# A minibinder for a fungal ubiquitin-like domain

The target is a ubiquitin-like domain-containing protein from fungi: MTDNEAPQENKAETVQHINLKVVGQDQSEIAFKIKRTTPLQRLMDAYVGKTGQDRNSVRFLYDGARINGHETPDELDMEDNDMIQVSVQQLGGAH

The starting design is an 89-residue minibinder: SNYLRQEVITFEEFHERMKNNRAFRELSEEILELLRQGFPVYVLYDDTLYRLYRPGVSREEALRADRENGRPTPIIDIFPTEEEEAAAQ

Backbone model:
Amino acid sequence: MTDNEAPQENKAETVQHINLKVVGQDQSEIAFKIKRTTPLQRLMDAYVGKTGQDRNSVRFLYDGARINGHETPDELDMEDNDMIQVSVQQLGGAH
Amino acid sequence: SNYLRQEVITFEEFHERMKNNRAFRELSEEILELLRQGFPVYVLYDDTLYRLYRPGVSREEALRADRENGRPTPIIDIFPTEEEEAAAQ
Repeated sequence: MTDNEAPQENKAETVQHINLKVVGQDQSEIAFKIKRTTPLQRLMDAYVGKTGQDRNSVRFLYDGARINGHETPDELDMEDNDMIQVSVQQLGGAH
Repeated sequence: SNYLRQEVITFEEFHERMKNNRAFRELSEEILELLRQGFPVYVLYDDTLYRLYRPGVSREEALRADRENGRPTPIIDIFPTEEEEAAAQ
């Protein structure tokens, strides 16, 4: 049974994942393997979900610039094994 | 205080749930090989983080091995391709 489209046309739909490292302030790393076309919000949400941090308590930085979440690895021209840094944002005295 | 749902599931059951997910189909052999080597594998789909464990072990054995294997593996995001997302709308 042939598909509705030629295999070459489906190449544009081939999943291409990129490895990214998210480094916390305690220097711990969580690695992610996500599609280059996936909004980084998914990585950010998964990171706080796994670490138990509050989303409002952290900011994500790539190459010194804050990531807003709507960007994708492709849009930021990320390369395999690039690093995203996490900084703590104090919103009214966690102390 | 996680926003992410978490589930622990066998590779076989997850494979059946994701049989139509192209990203998972393309990665499934790599995932299974990691599990056979004793590495924990975490897969993100939608808003759920799935902790997979290999065929033939109990949930308790898998979770114990998870704690004993300190080597982190990447969280693998298999959210639907643009094609699958468009078909769902």

The site spans a target strand, Glu29 to Lys35, and a helix bearing Arg42, Leu43, Asp45, Ala46, Gly49 and Lys50. Target His17, on another strand, and Thr38, in a loop, complete it. The binder's fourth strand pairs with the target through backbone hydrogen bonds to Ala31 and Lys33.

Every structure here is predicted, and every outcome is inferred from those predictions rather than measured. Each variant is compared with the parent sequence, the best design so far, and its changes are kept only if it ranks higher.

## The paired strand and its surroundings

Problem: How does the binder fare with L44W in its second strand and T81D in a loop?

Solution: It ranks far lower. Binder Leu44 originally rests against target Arg42, while Thr81 only grazes target Lys35. The variant cannot be placed reliably on the target. Tryptophan may be too bulky beside the target helix, though the aspartate could contribute.

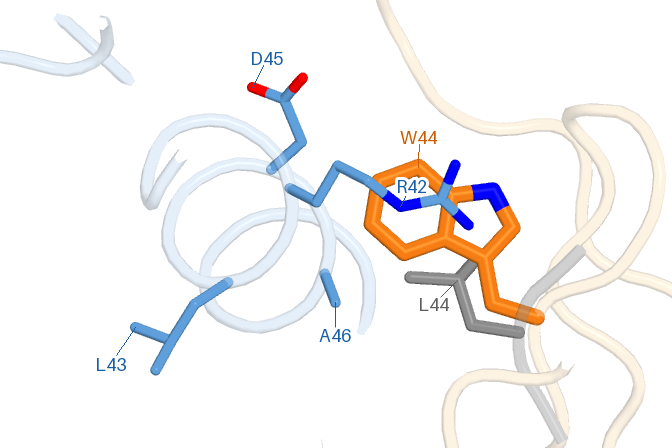
L44W is shown with the old side chain in gray, the new one in orange, and target Arg42, Leu43, Asp45 and Ala46 in blue. These views use one predicted model apiece and draw its polar contacts as dashes; the text goes by what most predictions agree on, which may be fewer bonds.

Problem: What does F79Y do in the loop after the fourth strand?

Solution: The variant ranks lower. Binder Phe79 lies against target Arg42, and tyrosine keeps that contact while also reaching target Thr38. The contacts do not explain why adding a hydroxyl hurts.

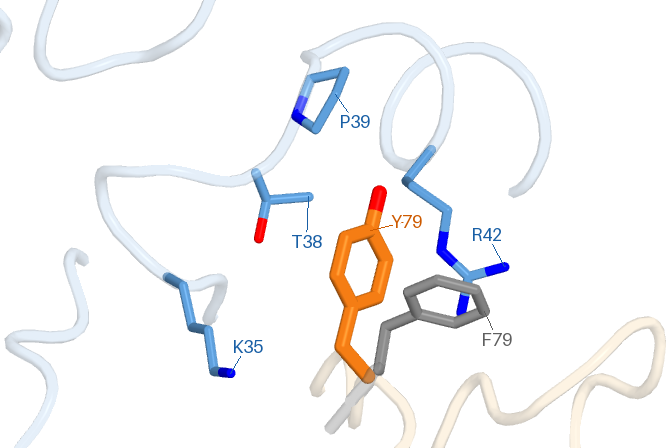
F79Y appears beside target Lys35, Thr38 and Arg42.

Problem: Where does a variant with L4E, near the amino terminus, and P74S, in the fourth strand, rank?

Solution: Lower than the parent sequence. Binder Leu4 meets target Ala46 and Gly49, whereas glutamate finds no lasting partner. Binder Pro74 sits against target Ala31 and Phe32, but serine only brushes Ala31. The binder shifts, bringing Tyr3 to target Asp45 and moving Phe79 from target Arg42 to Lys35. Lost nonpolar contact at either changed position could be responsible.

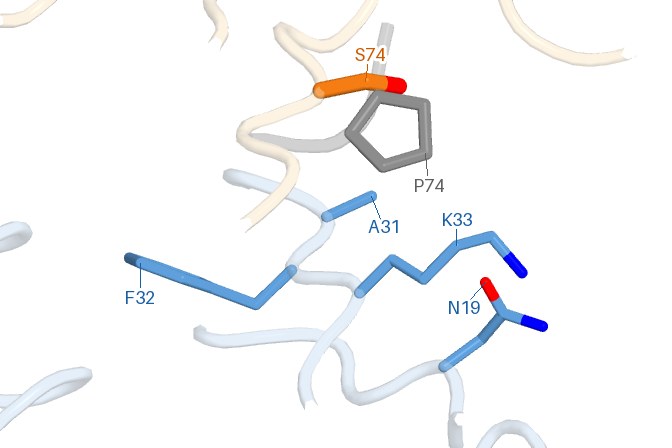
P74S is drawn with target Ala31, Phe32 and Lys33.

Problem: What follows from I75D in the fourth strand?

Solution: This variant ranks far lower. Binder Ile75 nestles among target Ile30, Phe32 and Lys50, its backbone bonded to target Ala31 and Lys33. With aspartate, no dependable complex emerges. The likely cause is the cost of burying a charge in a largely hydrophobic spot.

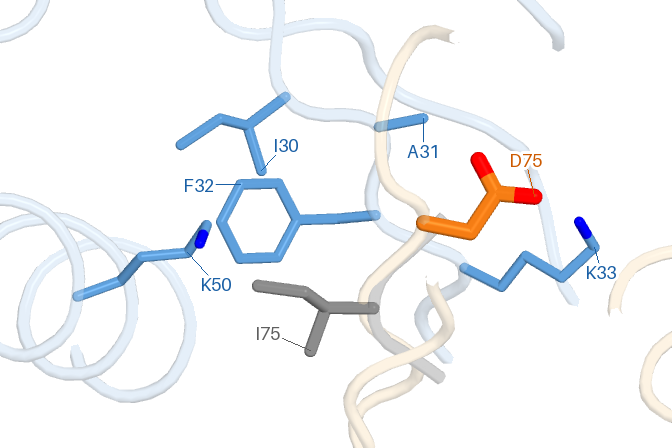
I75D is shown among target Ile30, Phe32 and Lys50.

Problem: How does P74V, in the same strand, compare?

Solution: It ranks far higher and becomes the parent sequence. Valine only skims target Ala31, giving up proline's fuller contact with Ala31 and Phe32, but binder Thr73 now meets target Ile30. Valine's branched side chain favors an extended backbone more than proline or serine does, so the gain may come from a better-formed strand.

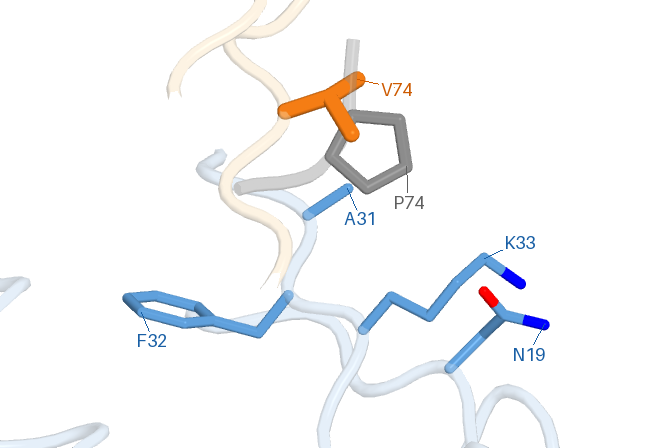
P74V appears with target Ala31, Phe32 and Lys33.

Problem: What happens with D77I in the fourth strand and F79P just beyond it?

Solution: The pair ranks higher, and both changes join P74V in the parent sequence. Binder Asp77 forms a salt bridge with target Arg42 and a backbone hydrogen bond to target His17. Isoleucine gives these up, still touches target Ile34 and Arg42, stays paired with Lys33, and adds Phe32. Binder Pro79 meets target Lys35 and Thr38 more lightly than phenylalanine does in the preceding design.

Elsewhere, binder Leu4 moves from target Ala46 to Asp45, binder Leu44 gains Ala46, and binder Thr73 gains target Lys50. Extra hydrophobic contact plausibly outweighs the lost salt bridge, but neither change is tested alone.

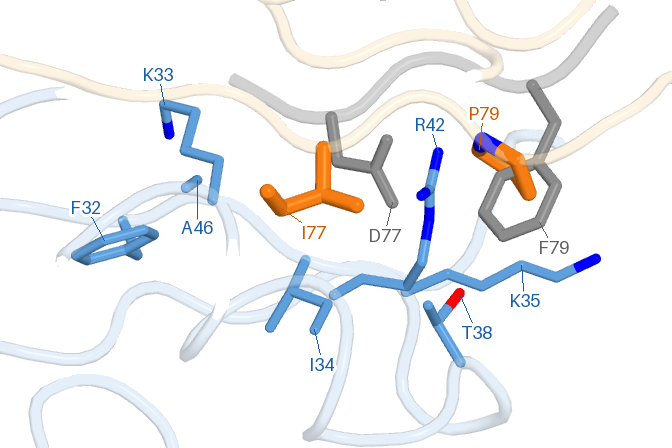
D77I and F79P are shown with target Phe32, Ile34, Lys35, Thr38 and Arg42.

## The binder's helices and the strand edge

Problem: Does E26Q, in the second helix, alter the ranking?

Solution: It stays about level. Binder Glu26 has no persistent target contact, and glutamine merely grazes target Val15, so this charge seems to matter little.

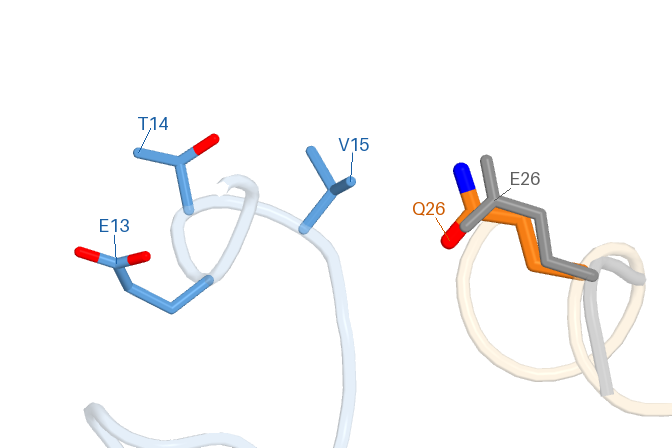
E26Q is drawn near target Glu13, Thr14 and Val15.

Problem: What comes of I77V in the fourth strand?

Solution: The rank is essentially unchanged. Valine keeps the backbone bond to target Lys33 and the contacts with Ile34 and Arg42, but no longer reaches Phe32. Binder Asn2 picks up target Val48. A smaller branched hydrophobic residue appears sufficient, although the parent sequence retains Ile77.

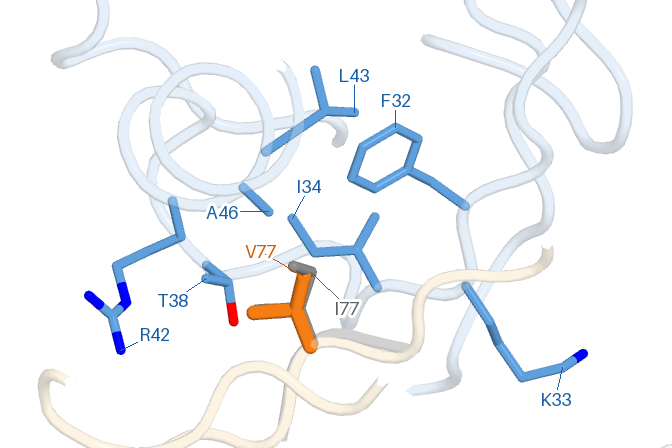
I77V appears among target Phe32, Ile34 and Arg42.

Problem: How do E82D and E85S, in the fourth helix, fare together?

Solution: They rank about even with the parent sequence. Neither position holds a target contact before or after, which probably explains the tolerance.

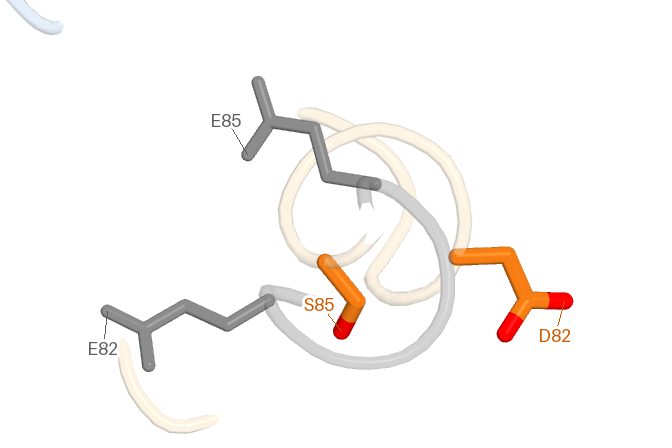
E82D and E85S are shown with the old binder laid onto the new pose and no target residue near enough to draw.

Problem: Where do E30Q in the second helix and I76L in the fourth strand leave the design?

Solution: At roughly the same rank. Binder Glu30 lies along target Lys33 and forms a salt bridge with it, which glutamine replaces with a hydrogen bond. Binder residue 76 touches the same lysine as either isoleucine or leucine. Both changes seem to preserve enough of the original chemistry.

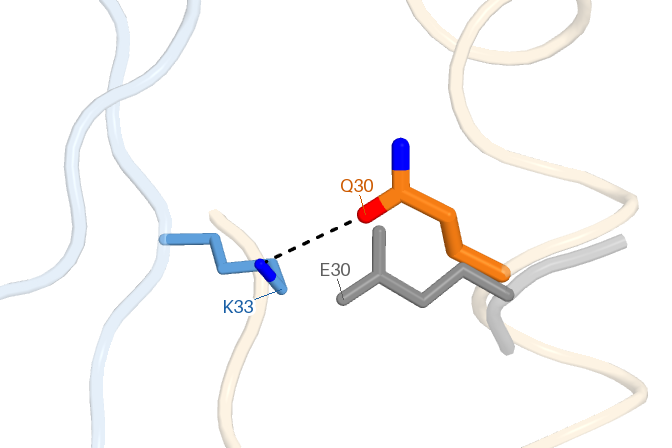
E30Q is drawn with target Lys33.

Problem: What is the effect of R22W in the second helix?

Solution: The ranking hardly moves. Neither arginine nor tryptophan engages the target consistently, so the large ring apparently has nothing to contribute here.

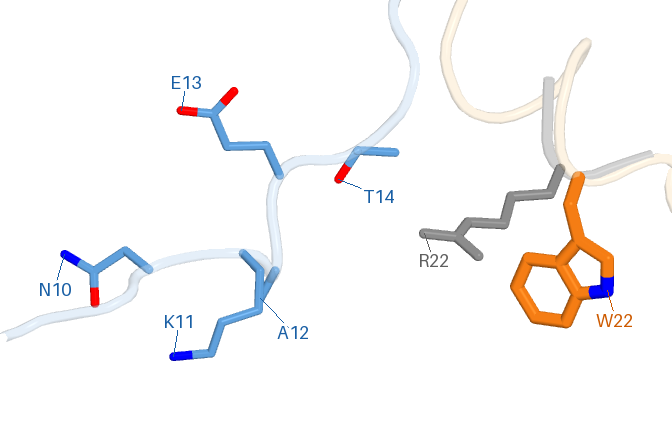
R22W is shown near target Asn10 through Thr14.

## The binder's sheet and its flanks

Problem: How does the fourth strand respond to V74S with I75A?

Solution: The variant ranks far lower. In the parent sequence, Ile75 contacts target Ile30, Phe32, Ala46 and Lys50 and pairs with Ala31 and Lys33. Alanine retains only a faint touch on Ala31. That target residue, which binder Val74 just skims, now forms backbone bonds with binder Ser74 and Ile76, and Ile76 also reaches target Ile30.

As the binder shifts, its Leu44 leaves target Arg42 and Ala46, and its Leu4 moves from target Asp45 to Gly49. This suggests that the strand slips without its branched side chains, though the two changes cannot be separated.

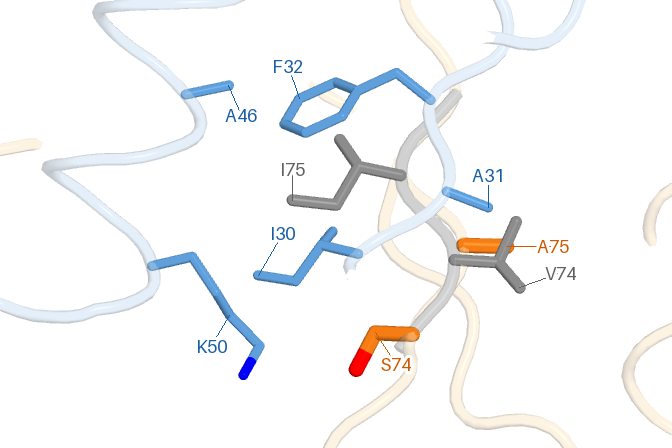
I75A and V74S appear with target Ile30, Ala31, Phe32, Ala46 and Lys50.

Problem: What results from R22K in the second helix and L49K in the third strand?

Solution: A far lower rank. Binder Leu49 covers target Gly49 and Lys50, while Arg22 has no stable partner, and the variant yields no trustworthy arrangement on the target. Since position 22 tolerates tryptophan, L49K is the likelier cause: it puts a positive charge next to target Lys50.

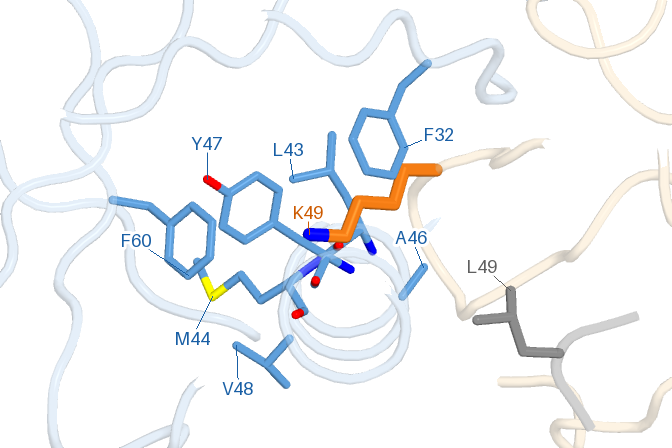
L49K is shown on the variant laid onto the earlier design's pose, with target Phe32, Ala46, Tyr47 and Val48.

Problem: How does E30Y in the second helix fare alongside Y42E in the second strand?

Solution: Together they rank lower. Binder Tyr30 still touches target Lys33 but lacks glutamate's salt bridge. Binder Glu42 keeps tyrosine's contact with target Lys50 and adds a salt bridge, while binder Thr73 loses target Ile30. The new charge pair apparently fails to repay the losses, and either change could be at fault.

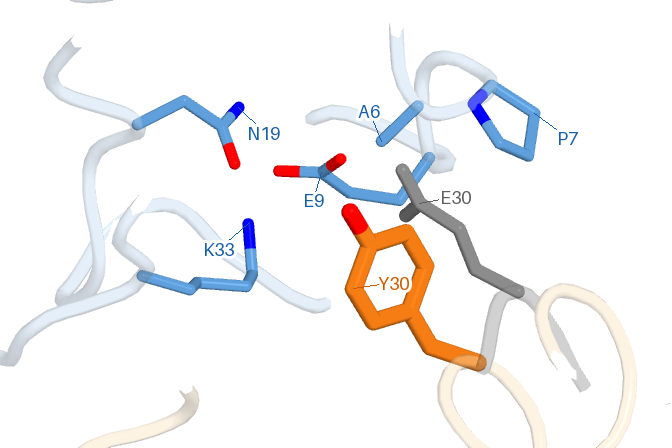
E30Y is drawn with target Glu9, Asn19 and Lys33.

Problem: What do L4R near the amino terminus and E82Y in the fourth helix do?

Solution: The design ranks lower. Binder Leu4 leans on target Asp45, yet arginine forms no lasting contact despite its opposite charge. Position 82 stays out of contact. Binder Asp46 also loses its backbone hydrogen bond to target Arg42, and binder Thr73 leaves target Lys50. As with L4E, losing leucine is a plausible but unisolated cause.

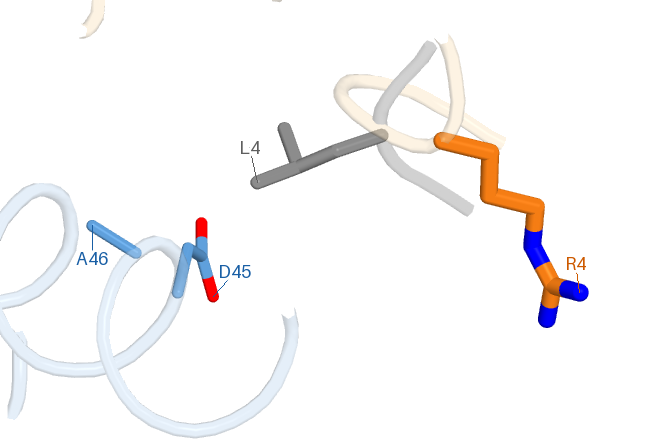
L4R appears beside target Asp45 and Ala46.

Problem: Where does A23E, in the second helix, rank?

Solution: About level with the parent sequence. Binder Ala23 has no regular partner, whereas glutamate lies against target His17 and Lys35, hydrogen bonding to the first and forming a salt bridge with the second. These bonds may only offset the cost of pulling polar groups away from water.

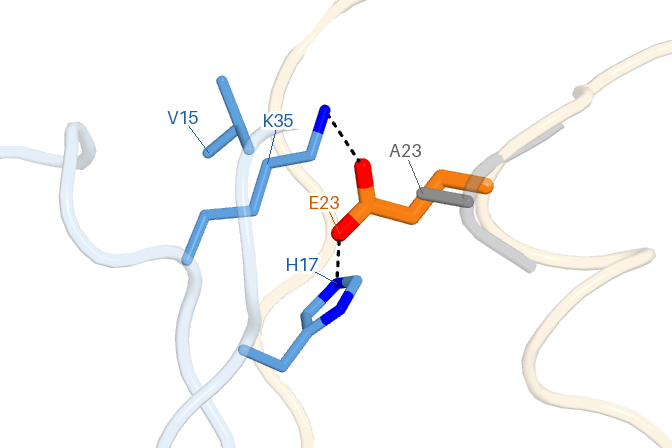
A23E is shown with target Val15, His17 and Lys35.

Problem: What happens with D46E in a loop and I75V in the fourth strand?

Solution: The ranking holds about steady. Binder residue 46 bonds to target Arg42 through its backbone, whether aspartate or glutamate. Binder Val75 loses target Ala46 and Lys50 but keeps Ile30, Phe32 and the pairing with Ala31 and Lys33, suggesting that the strand contacts matter most at this position.

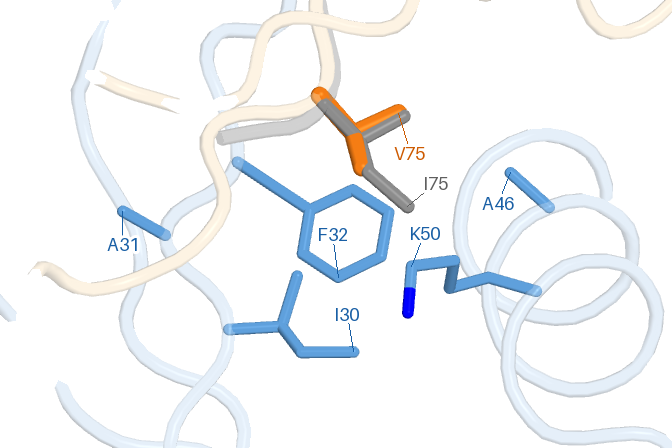
I75V is drawn among target Ile30, Phe32, Ala46 and Lys50.

Problem: How do L44D in the second strand and I75Y in the fourth compare with the parent sequence?

Solution: They rank far lower. Binder Leu44 normally rests on target Arg42 and Ala46, and Ile75 fits between the target's strand and helix. The variant has no reliably modelled position on the target. Aspartate removes a nonpolar surface and tyrosine may overfill the groove, so either could account for the drop.

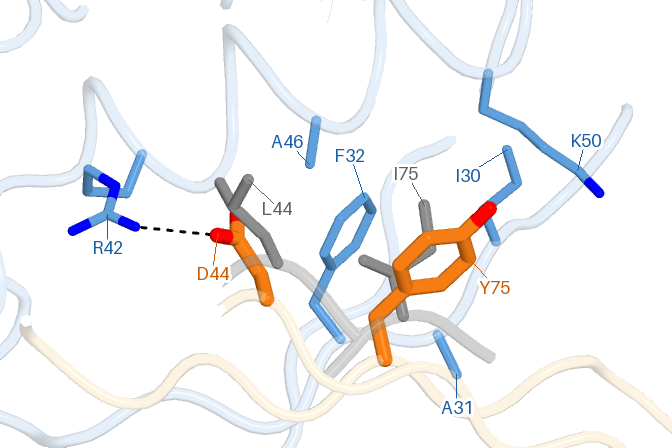
I75Y and L44D appear with target Ile30, Phe32, Arg42, Ala46 and Lys50.

## The whole interface

The best design carries P74V, D77I and F79P, ranks far higher than the start, and has a confidently predicted interface: SNYLRQEVITFEEFHERMKNNRAFRELSEEILELLRQGFPVYVLYDDTLYRLYRPGVSREEALRADRENGRPTVIIIIPPTEEEEAAAQ

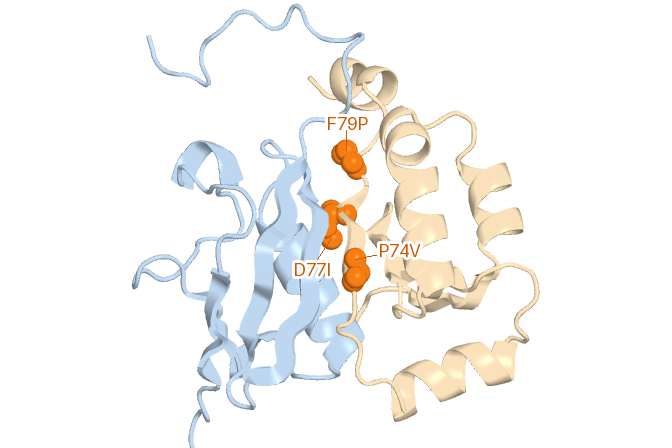
The final complex shows the target in pale blue, the binder in pale orange, and side chains that differ from the start as orange spheres.

The predictions favor a binder strand that pairs with target Ala31 and Lys33 and sets branched hydrophobic side chains between the target's strand and helix. Isoleucine or valine suits binder positions 75 and 77. Valine is favored at 74, probably for strand shape, and proline at 79 is supported only together with the change at 77.

Around that strand, the favored designs keep binder Leu4, Leu44 and Leu49 against the target helix, Tyr42 against target Lys50, and glutamate or glutamine at 30 facing target Lys33, although this evidence comes from paired changes. The predictions disfavor aspartate at 75 and, on the starting design, tyrosine at 79. Less directly, they argue against alanine or tyrosine at 75, tryptophan at 44, and charges in place of those leucines. Extra polar contacts at the rim bring no evident gain in predicted binding.